The target is dimethyladenosine transferase from Actinomycetota, possibly just one domain of it.

Target sequence: MAKHRVSRTIVIAAPAPKIFDILADPRRHPEMDGSGSVQGAIEGPGRLGLGSRFGMDMRLGLPYRITNEVVEFEENRLIAWRHKGPHRWRWVLEPLDEHTTKVTETFDYSYAGSFVYQLLGYPARNARGIEETLPRLKKLLES

Starting nanobody, numbered sequentially along its chain: EVQLVESGGGVVQPGGSLRLSCVASRIDISDSLMAWYRQTPGNQRDWLATITDGGRTKYADSVKGRFTVSRDNAKNTVYLQMNSLRPEDTALYYCRDYDREYWGQGTLVTVSS

The predicted pose of the binder on its target:
């Protein structure tokens, strides 16, 4: 059982490097965001790598800003970042063939008191955000 | 039982044409990413062509210009039109539904000189 994780998977008709280029470009993140919170105006490097920090303008009723740090990185295969708190947003790319990739987005909150996240309803909210993000990413890459 | 059933294989002379069909039962493939593969004995299945739910297509270099993938969602069917067939196209041809993770059982194409 993968308790304290919310994961969804989609299949995209694109090579893993093309998908990874979007994930590694924080300026492209608003184009795929299904949460409604990502507003744009991203600070940071043009392309992410391990240890990269990038800022993101957010809105949840009120505007606020976060800084993400890349904590896991494998070129064309995996990227994960976090902001404050012991959690990770993780993307895993699995090539199914040279033109098709299985993409998994995970909100991993197994590091901290998961009780607090569950009390605040974050797992369900984040599941809905992932469910909206993955089809947007697919459309972006297949259009 | 969910099935993908390929048909239309057979024996054909070099330079000939065949049209393969892949009919799905008990699932609706109209929203699925679909592909054709082929396999010769002792080898991995080779990807040939993909068609998205929106109808966009991609092809392996070995078949580009000779093979055309299409779909008829009203018939729950994907097709592979194969033209200018060569002896090296002899293989078992499979249909794949990426989204539901199903394969067909295959249809044999033999191109004999």
């Amino acid at each position: 059982m993968a308790k304290h994780r919310v994961s969804r998977t989609i299949v995209i008709a694109a090579p893993a490097p093309k998908i990874f280029d979007i994930l590694a470009d924080p300026r492209r993140h608003p184009e795929m965001d299904g949460s409604g919170s990502v507003q744009g105006a991203i600070e940071g490097p043009g392309r992410l790598g391990l240890g990269s920090r990038f800022g993101m303008d957010m809105r949840l009723g009120l505007p606020y800003r976060i800084t993400n740090e890349v904590v896991e990185f494998e070129e064309n295969r995996l990227i994960a970042w976090r902001h404050k708190g012991p959690h990770r947003w993780r993307w895993v790319l699995e090539p199914l063939d040279e033109h098709t990739t299985k993409v998994t987005e995970t909100f991993d909150y197994s590091y901290a008191g998961s009780f607090v996240y569950q009390l605040l309803g974050y797992p369900a909210r984040n599941a809905r955000g992932i469910e909206e993000t993955l089809p947007r990413l697919k459309k972006l890459l297949e259009s | 039982e969910v099935q993908l059933v390929e048909s239309g294989g057979g024996v054909v002379q070099p330079g000939g044409s065949l049209r393969l069909s892949c009919v799905a039962s008990r699932i609706d493939i109209s929203d699925s990413l679909m592909a054709w593969y082929r396999q010769t004995p002792g080898n991995q299945r080779d990807w040939l062509a993909t068609i998205t739910d929106g109808g966009r297509t991609k092809y392996a270099d070995s078949v580009k210009g000779r093979f055309t993938v299409s779909r008829d969602n009203a018939k729950n069917t994907v097709y592979l039109q194969m033209n200018s067939l060569r002896p090296e196209d002899t293989a078992l041809y499979y249909c794949r539904d990426y989204d539901r993770e199903y394969w067909g059982q295959g249809t044999l194409v033999t191109v004999s000189s």

All structures here come from a model, and every binding effect is predicted from them rather than measured.

Is Y98R, in the binder's CDR3, an upgrade on the starting design?

Prediction: No, a downgrade. Y98 lies against the target's strand residues V11, L96 and T100 and hydrogen-bonds to D97 and T100. Arginine might seem a natural partner for the acidic D97, but the model finds no reliable way to dock the variant. A flexible, charged chain is probably a poor substitute for a ring on this partly nonpolar patch. The starting design remains the template, the best design so far, on which the next step builds.

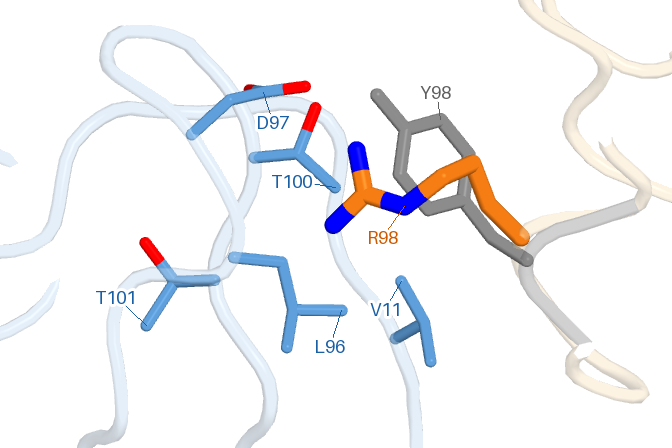
Y98R laid onto the earlier design's pose, with the old side chain gray, the new one orange and target residues, including V11, L96, D97 and T100, blue. These views use one predicted model apiece and draw its polar contacts as dashes; the description keeps to bonds found in a majority of the models.

Would the D99V variant, also changed in CDR3, bind the target more weakly than the template, or more strongly?

Prediction: Much more strongly, most likely. The binder's D99 only grazes target V11, whereas valine packs against it. Replacing a charge with a nonpolar group beside a hydrophobic residue plausibly explains the gain. Elsewhere, binder L33 reaches target I12 and binder D53 forms a salt bridge with target K138, although Y98 loses its packing on V11. D99V joins the template.

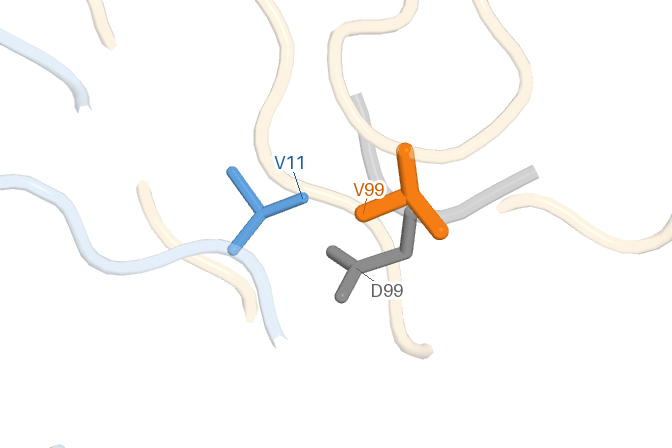
D99V beside target V11.

What is the expected affinity change for D53E, in CDR2?

Prediction: None to speak of. Either acid makes a salt bridge with K138 on the target's helix, and either sits near the like charge of target E142. The extra length appears neither to improve the attraction nor to relieve the repulsion. The template keeps D53.

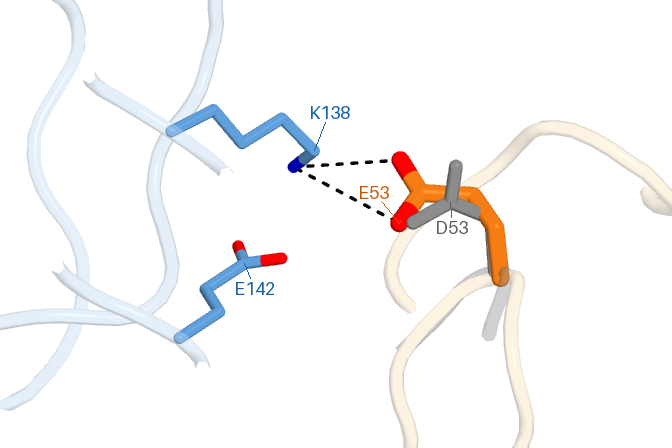
D53E with target K138 and E142.

Is Y98K an upgrade?

Prediction: No, a large downgrade. In this template, Y98 rests on target L96, D97 and T100 and hydrogen-bonds to D97. With lysine, no dependable binding arrangement emerges. As with arginine, a positive charge near D97 apparently cannot make up for the lost ring. Y98 stays.

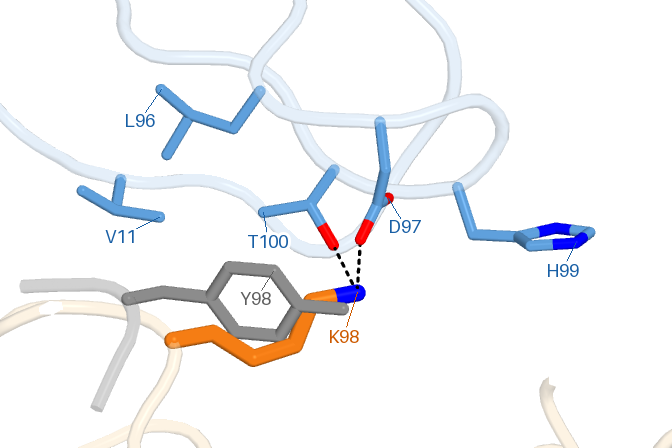
Y98K among target V11, L96, D97, H99 and T100.

Would the Y98W variant bind more weakly than the template, or more strongly?

Prediction: Far more weakly, most likely. Tryptophan is aromatic too, yet the model again cannot place the binder with confidence. It is bulkier than tyrosine and has no hydroxyl to offer target D97, which suggests that the site depends on size and hydrogen-bond geometry as well as on a ring. The template is unchanged.

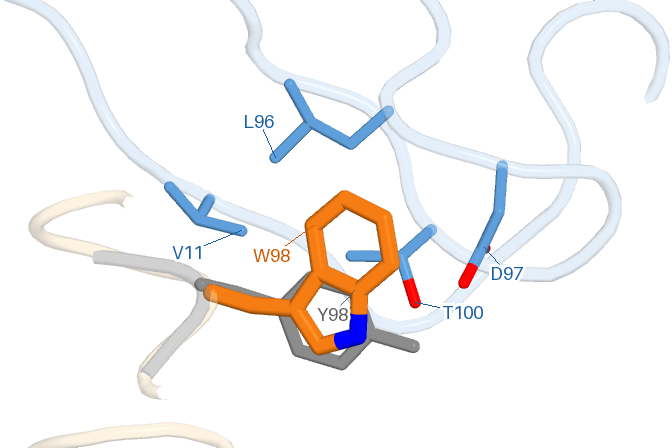
Y98W laid onto the earlier design's pose, with target V11, L96, D97 and T100.

What is the expected affinity change for L33A, in CDR1?

Prediction: An increase. Leucine packs on target V11, I12 and A13, while alanine merely brushes V11, so the local contacts do not explain the gain. The binder shifts, however. Its framework residue W47 now packs on and hydrogen-bonds to target D97, and its Y37 trades a hydrogen bond with D97 for one with the backbone of target L96. The smaller side chain may let the framework settle into a better position. L33A is carried forward.

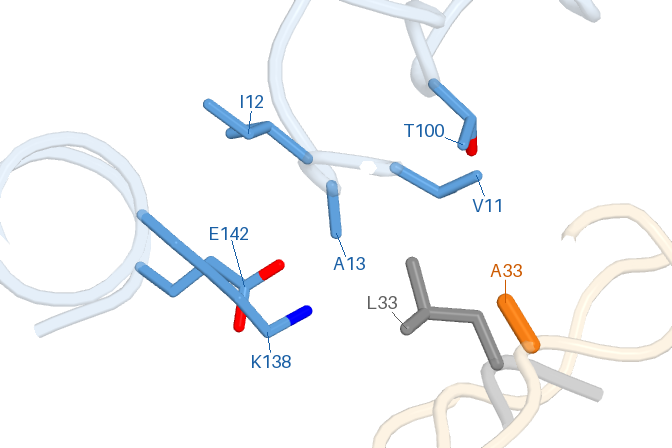
L33A with nearby target residues, including V11, I12 and A13.

Is the CDR2 pair T52Y and D53E an upgrade?

Prediction: Yes, an upgrade. The binder's T52 hardly reaches the target's loop residue A13, but tyrosine packs on both A13 and T100 and hydrogen-bonds to T100. E53 keeps the salt bridge with target K138 and remains close to E142. Since D53E alone made little difference earlier, the tyrosine is the likelier source of the gain, though this step does not isolate it. Both substitutions enter the template.

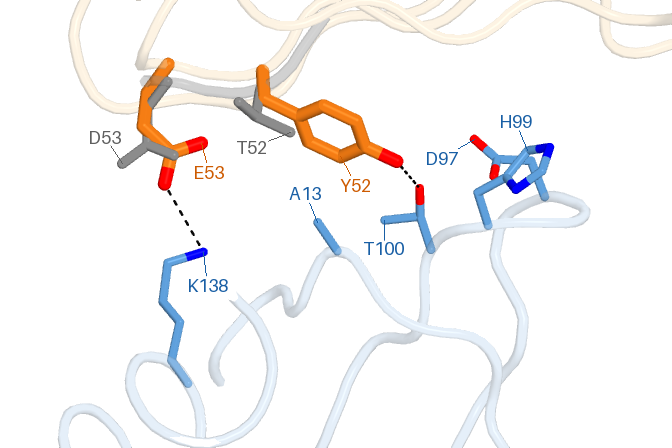
T52Y and D53E with target A13, D97, H99, T100 and K138.

Would a variant with both Y52T and V99D bind more weakly than the template, or more strongly?

Prediction: Much more weakly, most likely. These reversions remove the ring that lies on target A13 and T100 and put a charge back beside target V11. The model offers no trustworthy arrangement for the complex, and this step alone cannot divide the blame. Y52 and V99 stay.

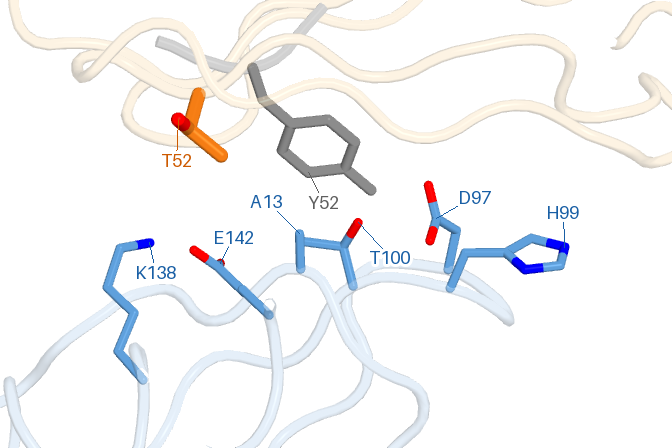
Y52T with surrounding target residues, including A13 and T100.

What is the expected affinity change for Y52T together with R56T, both in CDR2?

Prediction: A decrease. Threonine at 52 gives up the packing and hydrogen bond with target T100 and only skims A13. The binder's R56 has just a glancing contact with target A13 and E142, and T56 has no lasting contact at all. The more substantial contacts are lost at 52, though either substitution could contribute. Neither is kept.

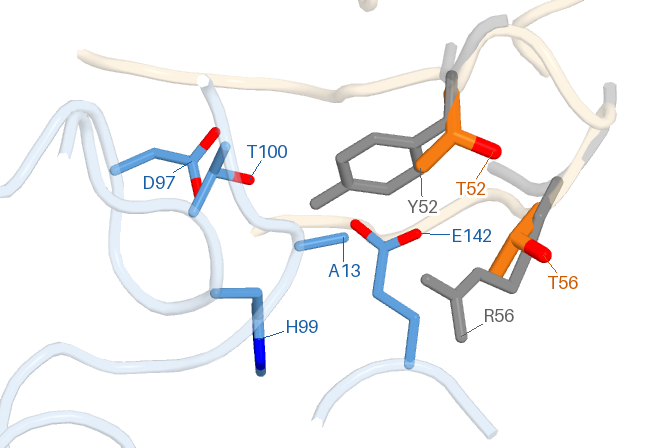
Y52T and R56T with target A13, D97, H99, T100 and E142.

Is the CDR3 pair V99M and E101S an upgrade?

Prediction: No, more of a sidegrade. Methionine exchanges valine's packing on target V11 for light contact with T9, V11 and K102. Serine replaces glutamate's packing and salt bridge with target K102 by a hydrogen bond. Position 99 remains nonpolar and 101 remains a polar partner for the lysine, which may be enough, although opposing effects could also cancel. The template stands.

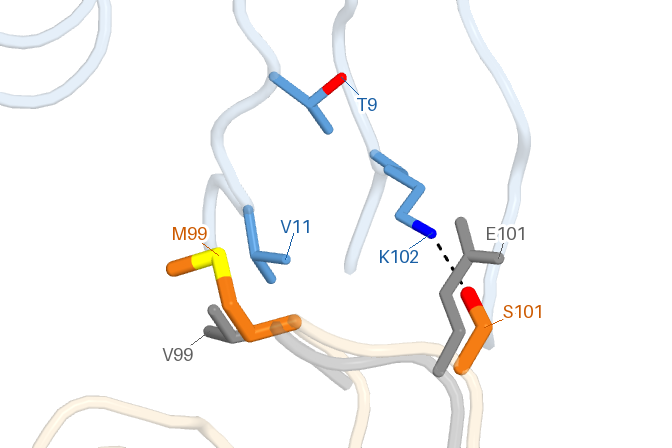
V99M and E101S with target T9, V11 and K102.

Would a variant with R96G and Y98Q, both in CDR3, bind more weakly than the template, or more strongly?

Prediction: Far more weakly, most likely. The binder's R96 only brushes target L96, while Y98 now packs on V11, L96, D97 and T100 and hydrogen-bonds to D97. The variant cannot be docked convincingly. Earlier steps make the lost tyrosine the main suspect, but glycine could also loosen the loop. Both substitutions are dropped.

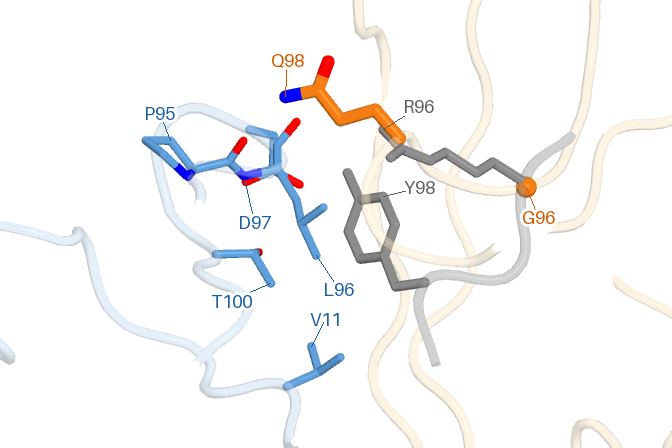
R96G and Y98Q laid onto the earlier design's pose, with target V11, P95, L96, D97 and T100.

What is the expected affinity change for E101D?

Prediction: Essentially none. The shorter acid no longer packs against target K102 but still forms the salt bridge, so that packing seems to add little. The template keeps E101.

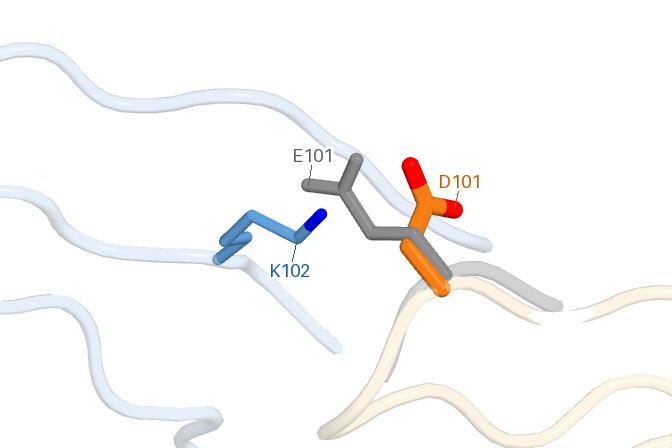
E101D beside target K102.

Is S32N in CDR1, combined with R100N in CDR3, an upgrade?

Prediction: No, a sidegrade. Neither binder position holds a steady contact with the target before or after substitution, which probably explains the indifference. Neither asparagine is adopted.

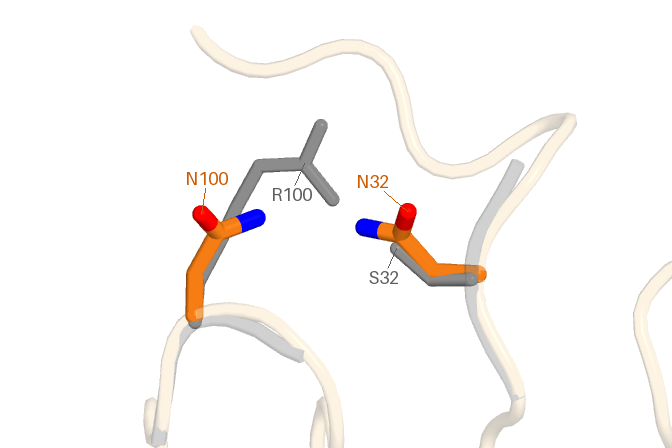
S32N and R100N, with no target residue close enough to be drawn.

Would Y52T on its own bind more weakly than the template, or more strongly?

Prediction: More weakly, most likely. The packing on target A13 and T100 and the hydrogen bond to T100 give way to a faint touch on A13. This isolates the value of the tyrosine. It also suggests that Y52T could account for the decline when paired with R56T, and that V99D deepened the larger one. Y52 stays.

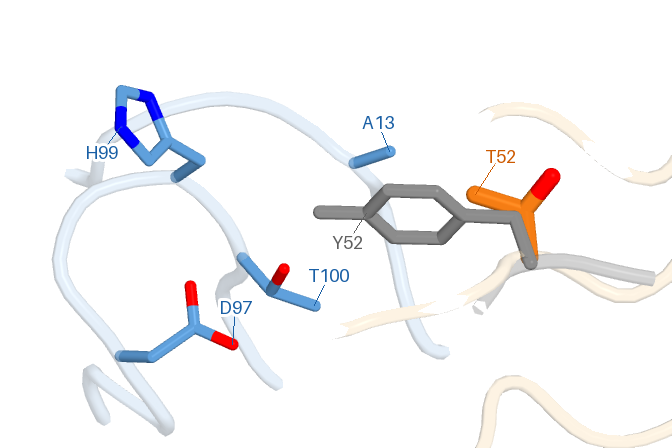
Y52T with target A13, D97, H99 and T100.

What is the expected affinity change for Y98I?

Prediction: A large decrease. Of the four target residues that tyrosine packs on, isoleucine retains only T100, and its side chain cannot hydrogen-bond to D97. The binder's Y37 also loses its bond to the target's L96 backbone, and W47 loses its hold on D97. New hydrogen bonds from binder Y52 and R56 to the backbone of target H99 and E142, respectively, along with R56 packing on E142, do not compensate. Hydrophobicity alone seems insufficient here, and Y98 is retained.

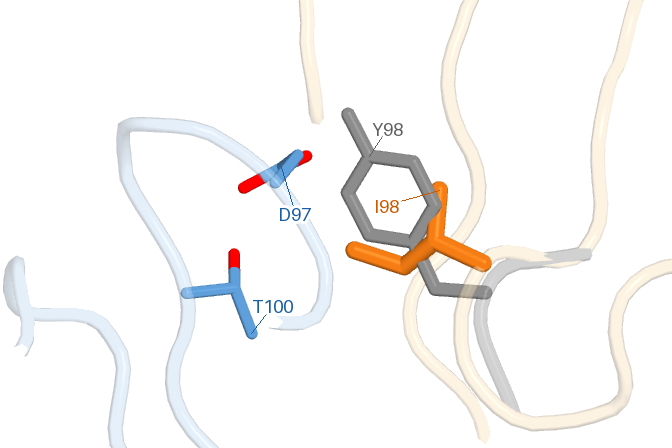
Y98I with target D97 and T100, the old binder laid onto the new pose.

The best design overall carries L33A, T52Y, D53E and D99V. It is predicted to bind far better than the starting nanobody, with moderate confidence in the modelled interface.

Final sequence: EVQLVESGGGVVQPGGSLRLSCVASRIDISDSAMAWYRQTPGNQRDWLATIYEGGRTKYADSVKGRFTVSRDNAKNTVYLQMNSLRPEDTALYYCRDYVREYWGQGTLVTVSS

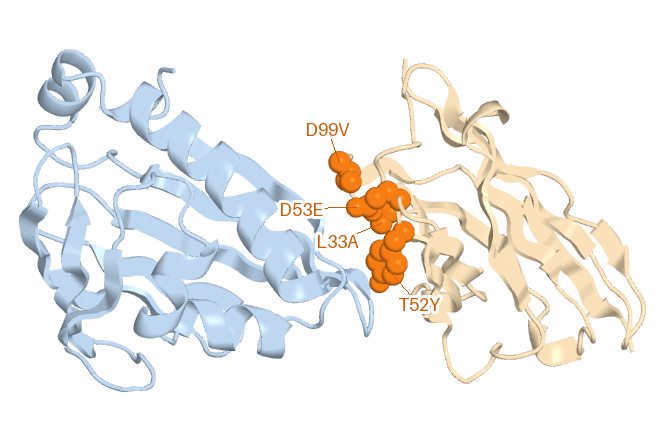
The whole final complex, with the target pale blue, the binder pale orange and the side chains that differ from the start shown as orange spheres.

The predictions favor a binder that covers the target's V11, L96, D97 and T100 with a tyrosine at position 98. Around it, binder W47 and T50 hydrogen-bond to target D97, Y37 bonds to the L96 backbone, and W47 and K58 pack on H99, though these positions are untested by substitution. The predictions also favor a nonpolar residue such as valine at 99 against target V11, a tyrosine at 52 reaching A13 and T100, and a small residue at 33.

The charged contacts look more forgiving. Either acid serves at binder 53, opposite target K138, and at binder 101, opposite K102, while binder positions 32 and 100 tolerate asparagine together. What the predictions argue against is replacing Y98, whether with a positive, aliphatic or larger aromatic side chain, and returning to aspartate at 99, threonine at 52 or leucine at 33.